Engineer: The target is a Halobacteria protein, "polyketide cyclase / dehydrase and lipid transport", or possibly one domain of it.

Target sequence: MREASATRFVRATTRGVDRVLSPAALVEYEGSFEPRETVELEDGTRVIAGASGLEMGLLFEELENGYRYEQEGEAGPFERMETTITYEPENEGTRVRMVSSVTLGLFPRRLTDRIAAWKREAELERTLDAIEDTLA

Starting minibinder: SPLDELEEALIKGAERLLEFMKFVKQDHELAGGKGKKDYEKVMRQLKAVYRLYLRMIREVRRAKRRKRNN

Analyst: All structures and binding effects here are computational predictions, not experimental measurements.

Engineer: The first candidate makes binder substitutions R16->A in helix 1 and Y39->W in helix 2. Is that beneficial, detrimental or neutral?

Analyst: Detrimental, by prediction, so the starting design remains the baseline. Alanine touches target L106 but gives up arginine's hydrogen bond to the target's L104 backbone. Tryptophan only grazes target W118, where tyrosine has no lasting contact. The lost bond may be the cost, though neither substitution is isolated.

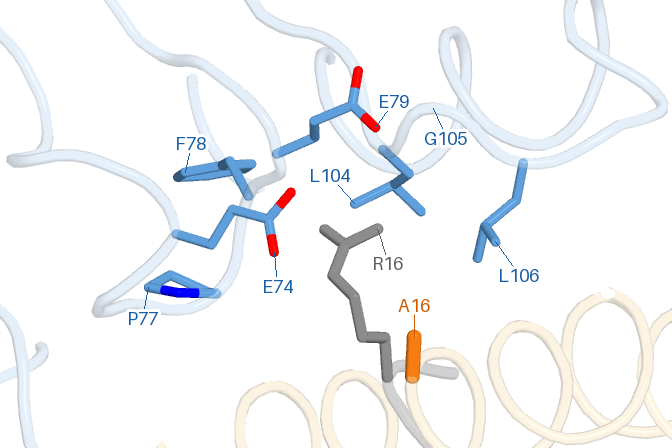
Binder R16->A near target E74, L104 and L106, with the old side chain gray, the new one orange and target residues blue. Only one of the repeated predictions is pictured each time, with dashes for its possible hydrogen bonds; only those that persist from model to model count as bonds in the text.

Engineer: Would L30->K, in helix 1, disrupt binding?

Analyst: No, it enhances predicted binding and becomes the baseline. Leucine only brushes target G31 and S32, whereas lysine hydrogen-bonds to the G31 backbone, plausibly a better match for this loop. Binder K22 also gains contact with target L54, and binder Q26 bonds to the backbone of target S52.

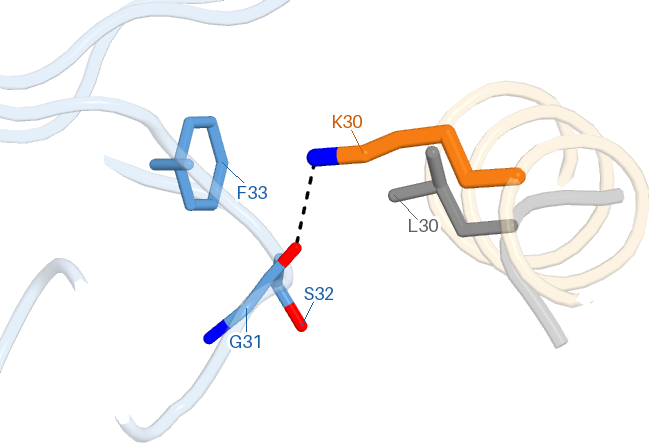
Binder L30->K beside target G31, S32 and F33.

Engineer: True or false: relative to that baseline, F20->M in helix 1 would favor binding.

Analyst: False; it is predicted to disfavor binding and is dropped. Methionine keeps target P77 and F78 and reaches K119, but loses L104 and I115. The new binder K22 and Q26 contacts also disappear, as does binder K12's salt bridge to target E74. That wider rearrangement may matter more than the ring itself.

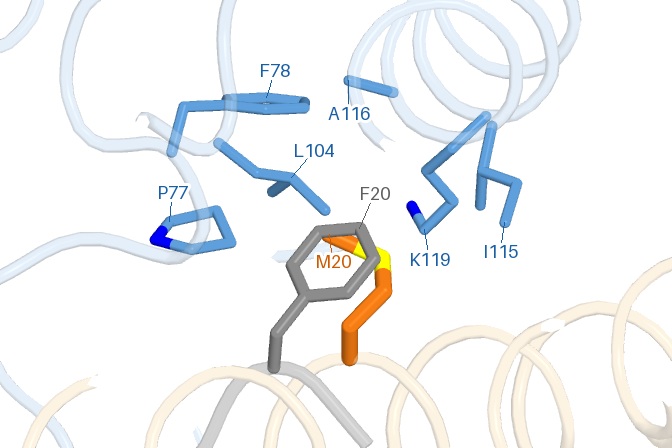
Binder F20->M among target P77, F78, L104 and I115.

Engineer: How is binding affected by D38->F with V49->S, both in helix 2?

Analyst: Very negatively, in the prediction, so neither is kept. Position 38 touches target W118 either way. Serine trades valine's packing against target P108 and T112 for a hydrogen bond to the F107 backbone, and binder F20 loses target P77 and F78. Lost nonpolar packing is a plausible cause, but either substitution could contribute.

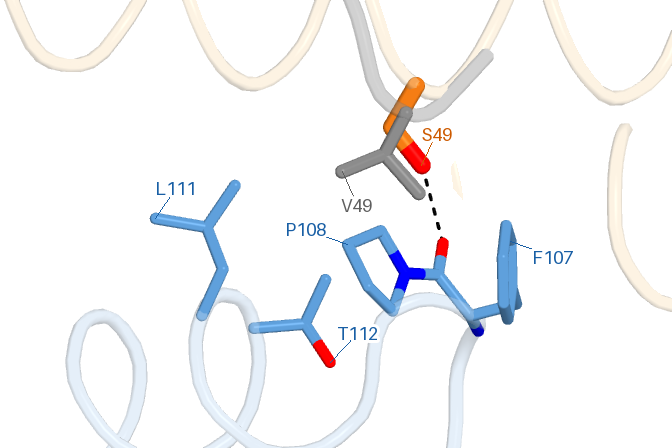
Binder V49->S near target F107, P108 and T112.

Engineer: Is a candidate with E19->I in helix 1 and Q45->E in helix 2 expected to keep, gain or lose binding?

Analyst: It is expected to gain, and both substitutions join the baseline. Isoleucine rests against target L54, a nonpolar side chain that glutamate hardly reaches. Binder E45 preserves glutamine's contact with target L111 and adds a salt bridge to R114. Both pairings make chemical sense, but this comparison cannot divide the credit.

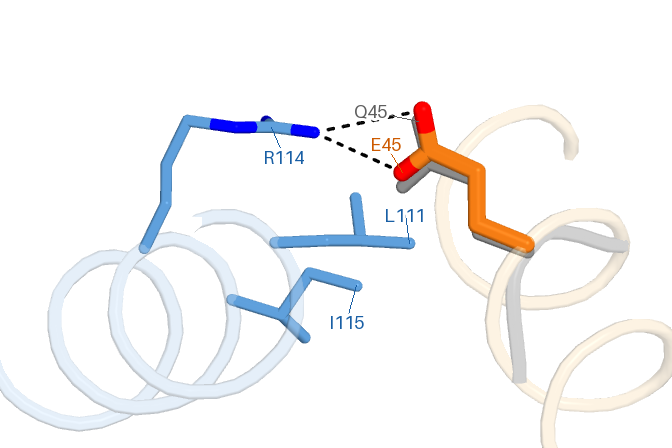
Binder Q45->E beside target L111, R114 and I115.

Engineer: Which label fits F20->M with G33->I in the binder's loop: beneficial, detrimental or neutral?

Analyst: Neutral, as modelled, and the baseline stays. Methionine retains target P77, F78, L104 and K119 while losing I115 and A116. Position 33 has no stable target contact before or after. The changed baseline may be why methionine is now tolerated.

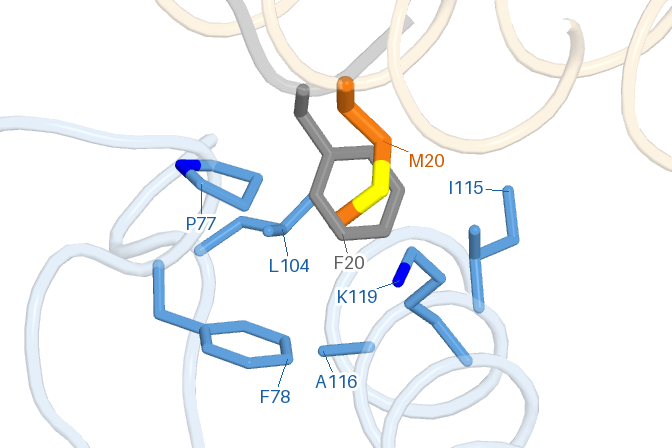
Binder F20->M with target P77, L104, I115 and A116.

Engineer: Would R16->E in helix 1 with L52->M in helix 2 disrupt binding?

Analyst: Yes, predicted binding suffers, so both are discarded. In this baseline, arginine forms a salt bridge with target E74 and lies against P77 and E79. Glutamate instead puts a negative charge beside E74. Methionine keeps leucine's contact with target F107 and adds P108, so the charge reversal seems the likelier cause.

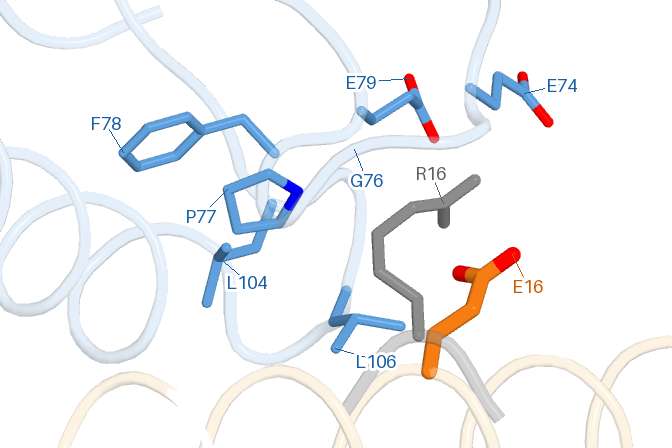
Binder R16->E near target E74, P77 and E79.

Engineer: True or false: E45->D in helix 2 would favor binding.

Analyst: False; predicted binding is essentially unaffected, and E45 stays. The shorter aspartate still touches target L111 but loses the salt bridge to R114, which suggests that the bridge is dispensable.

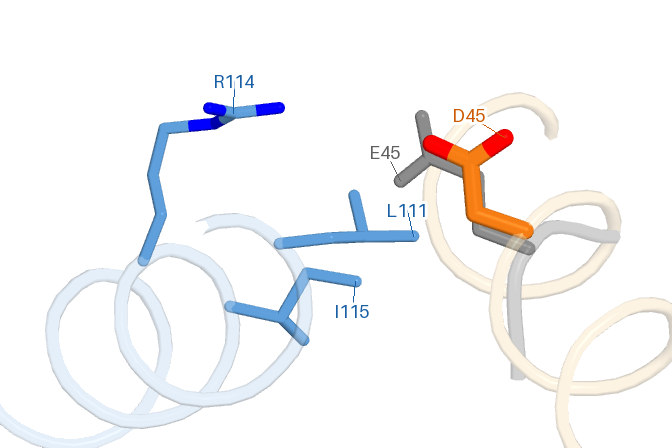
Binder E45->D beside target L111 and R114.

Engineer: How does V49->A, in helix 2, affect binding?

Analyst: Negatively, by prediction, so valine is retained. Its branched side chain reaches target T112, while alanine makes no lasting contact. As with the serine candidate, the result suggests a need for some nonpolar bulk here.

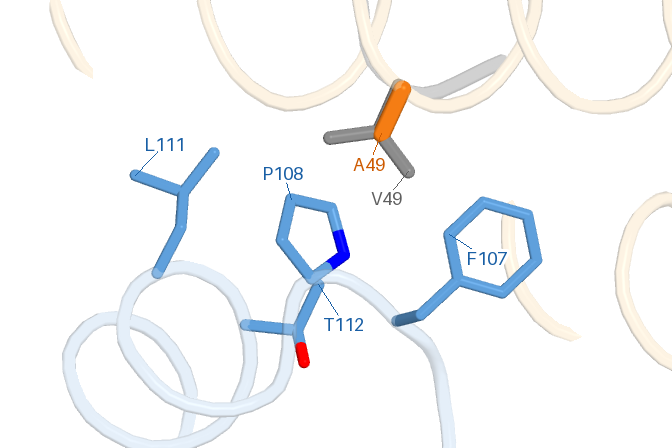
Binder V49->A near target P108, L111 and T112.

Engineer: Should F20->M with A31->P, both in helix 1, keep, gain or lose binding?

Analyst: It is predicted to keep binding, without replacing the baseline. Methionine again gives up target I115 and A116 and holds its other partners. Neither residue at 31 engages the target. Proline often disturbs helices, but may be tolerated this close to the helix end.

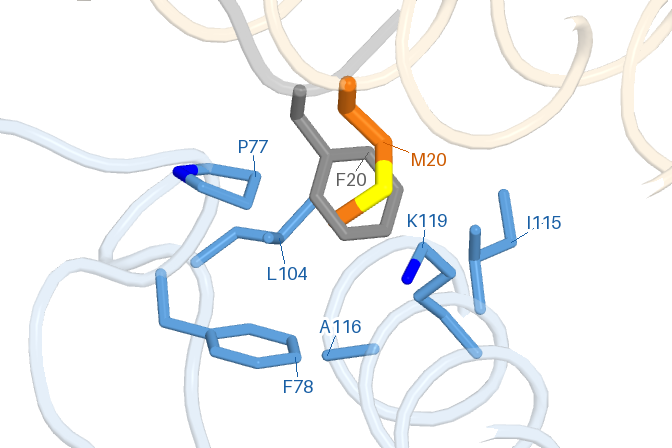
Binder F20->M among target F78, L104, I115 and K119.

Engineer: Is R16->W with V24->Q, both in helix 1, beneficial, detrimental or neutral?

Analyst: Strongly detrimental in the prediction, and neither carries forward. Tryptophan lies against target G76 and P77 but cannot replace arginine's salt bridge to E74. Glutamine keeps valine's contact with target K119 and loses W118, while binder F20 loses target I115 and A116. Lost charge pairing and lost nonpolar packing could both contribute.

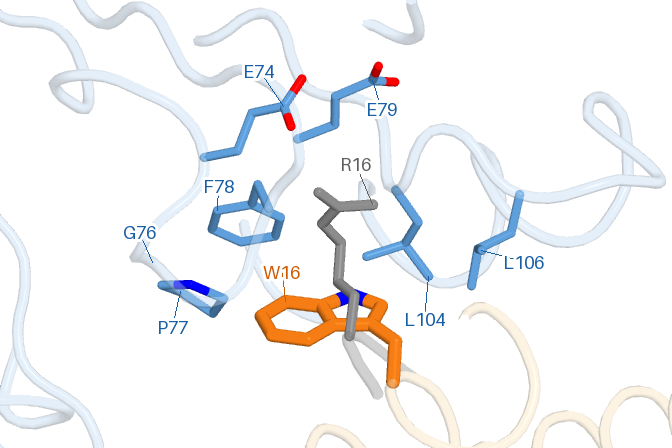
Binder R16->W near target E74, G76 and P77.

Engineer: Would D38->W, in helix 2, disrupt binding?

Analyst: Yes, computed binding weakens, so aspartate stays. Both side chains touch target W118, and the contacts do not clearly explain the loss. With the earlier phenylalanine candidate, it hints that large aromatics fit poorly here.

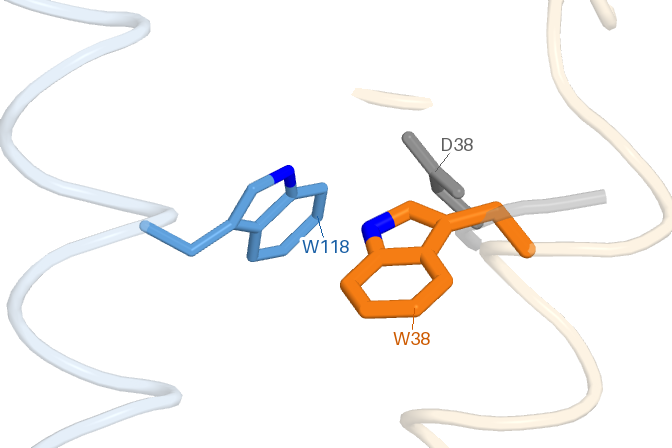
Binder D38->W beside target W118.

Engineer: True or false: K22->S in helix 1 would favor binding.

Analyst: False; modelled binding is about the same, and the baseline stands. Lysine now only skims target S52 and serine has no stable contact, so there is apparently little to lose.

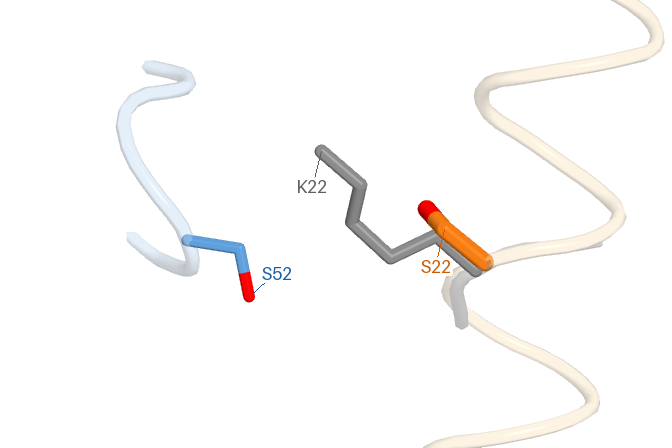
Binder K22->S near target S52.

Engineer: How is binding affected by F20->V in helix 1?

Analyst: It isn't, really, according to the prediction, and F20 remains. Valine holds target P77 and L104 but loses F78, I115, A116 and K119. Binder R16 gains hydrogen bonds to the backbone of target G76 and F78, which may compensate for the smaller side chain.

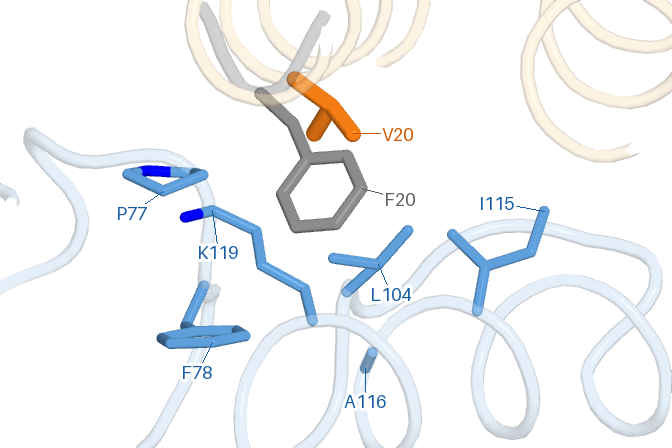
Binder F20->V among target P77, F78, L104 and K119.

Engineer: Is Y53->M, in helix 2, expected to keep, gain or lose binding?

Analyst: It is expected to lose binding, so tyrosine stays. Methionine preserves the contact with target L106 but has no hydroxyl to hydrogen-bond with the F107 backbone. Packing alone seems insufficient at this position.

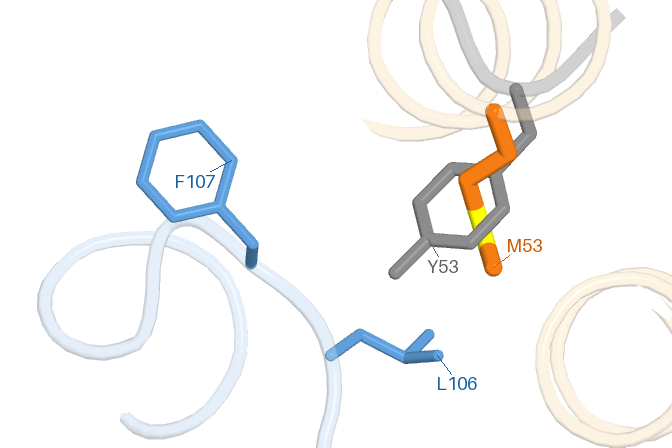
Binder Y53->M beside target L106 and F107.

Engineer: Choose a label for Q26->K with K30->S in helix 1: beneficial, detrimental or neutral.

Analyst: Neutral, as computed, leaving the baseline unchanged. Position 26 exchanges its hydrogen bond to target S52 for glancing contacts with S32, A51 and S52. Serine at 30 loses the bond to target G31. Neither bond appears essential, so the earlier L30->K gain may owe something to removing leucine.

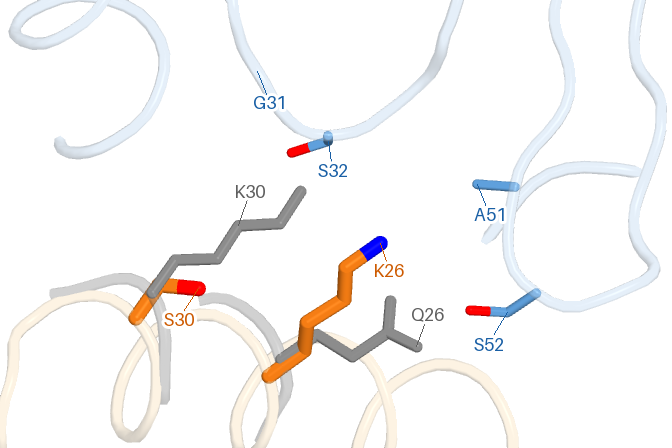
Binder Q26->K and K30->S near target G31, S32, A51 and S52.

Engineer: Would F20->M in helix 1 with E45->L in helix 2 disrupt binding?

Analyst: No, predicted binding looks undisturbed, and the baseline holds. Methionine once more loses target I115 and A116. Leucine maintains the contact with target L111 without bridging to R114, again suggesting that position 45 needs no charge.

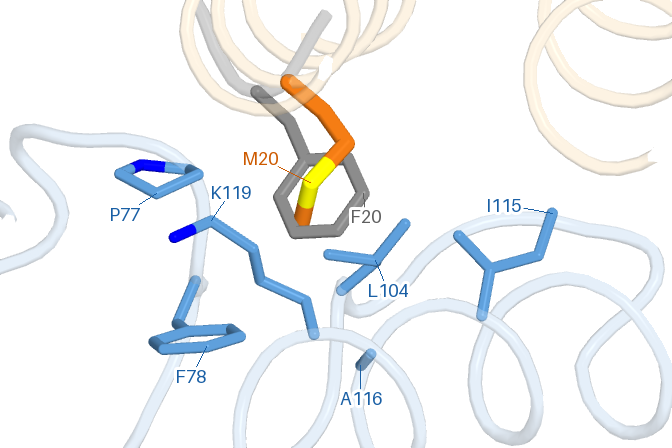
Binder F20->M with target P77, F78, I115 and A116.

Engineer: Which design is best overall?

Analyst: The one carrying E19->I, L30->K and Q45->E. It is predicted to bind far better than the start, with a confidently modelled interface.

Final sequence: SPLDELEEALIKGAERLLIFMKFVKQDHEKAGGKGKKDYEKVMRELKAVYRLYLRMIREVRRAKRRKRNN

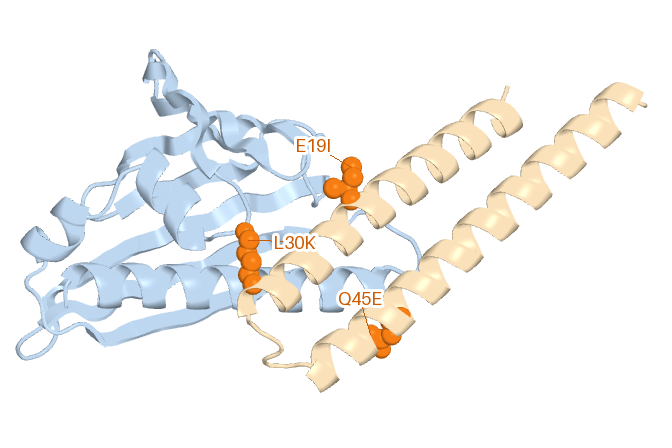
The final complex, with the target pale blue, the binder pale orange and side chains that differ from the start as orange spheres.

Engineer: What does this target want from a binder?

Analyst: On binder helix 1, the predictions favor arginine at 16 facing target E74, followed by a nonpolar stripe: L17 against target L106, I19 and F23 against target L54, and V24 against target W118. Binder F20 reaches widely around target P77 and L104, though valine or methionine is tolerated in the final setting. Position 30 seems to prefer a polar residue to leucine. Binder D27 pairs with target K119 and R126.

On helix 2, they favor valine's bulk at 49 against target T112, and tyrosine at 53 bonding to the target's F107 backbone. Binder V42, L46 and L52 cover target W118, I115 and F107, respectively. Their importance, like that of binder L17, F23 and D27, is inferred from contacts alone. Binder positions 22, 26 and 45 look more forgiving.

The predictions argue against shrinking binder V49, removing the hydrogen bond at 53 or placing a large aromatic at 38. Replacing R16 or making V24 polar also looks unfavorable, though that evidence comes only from paired substitutions.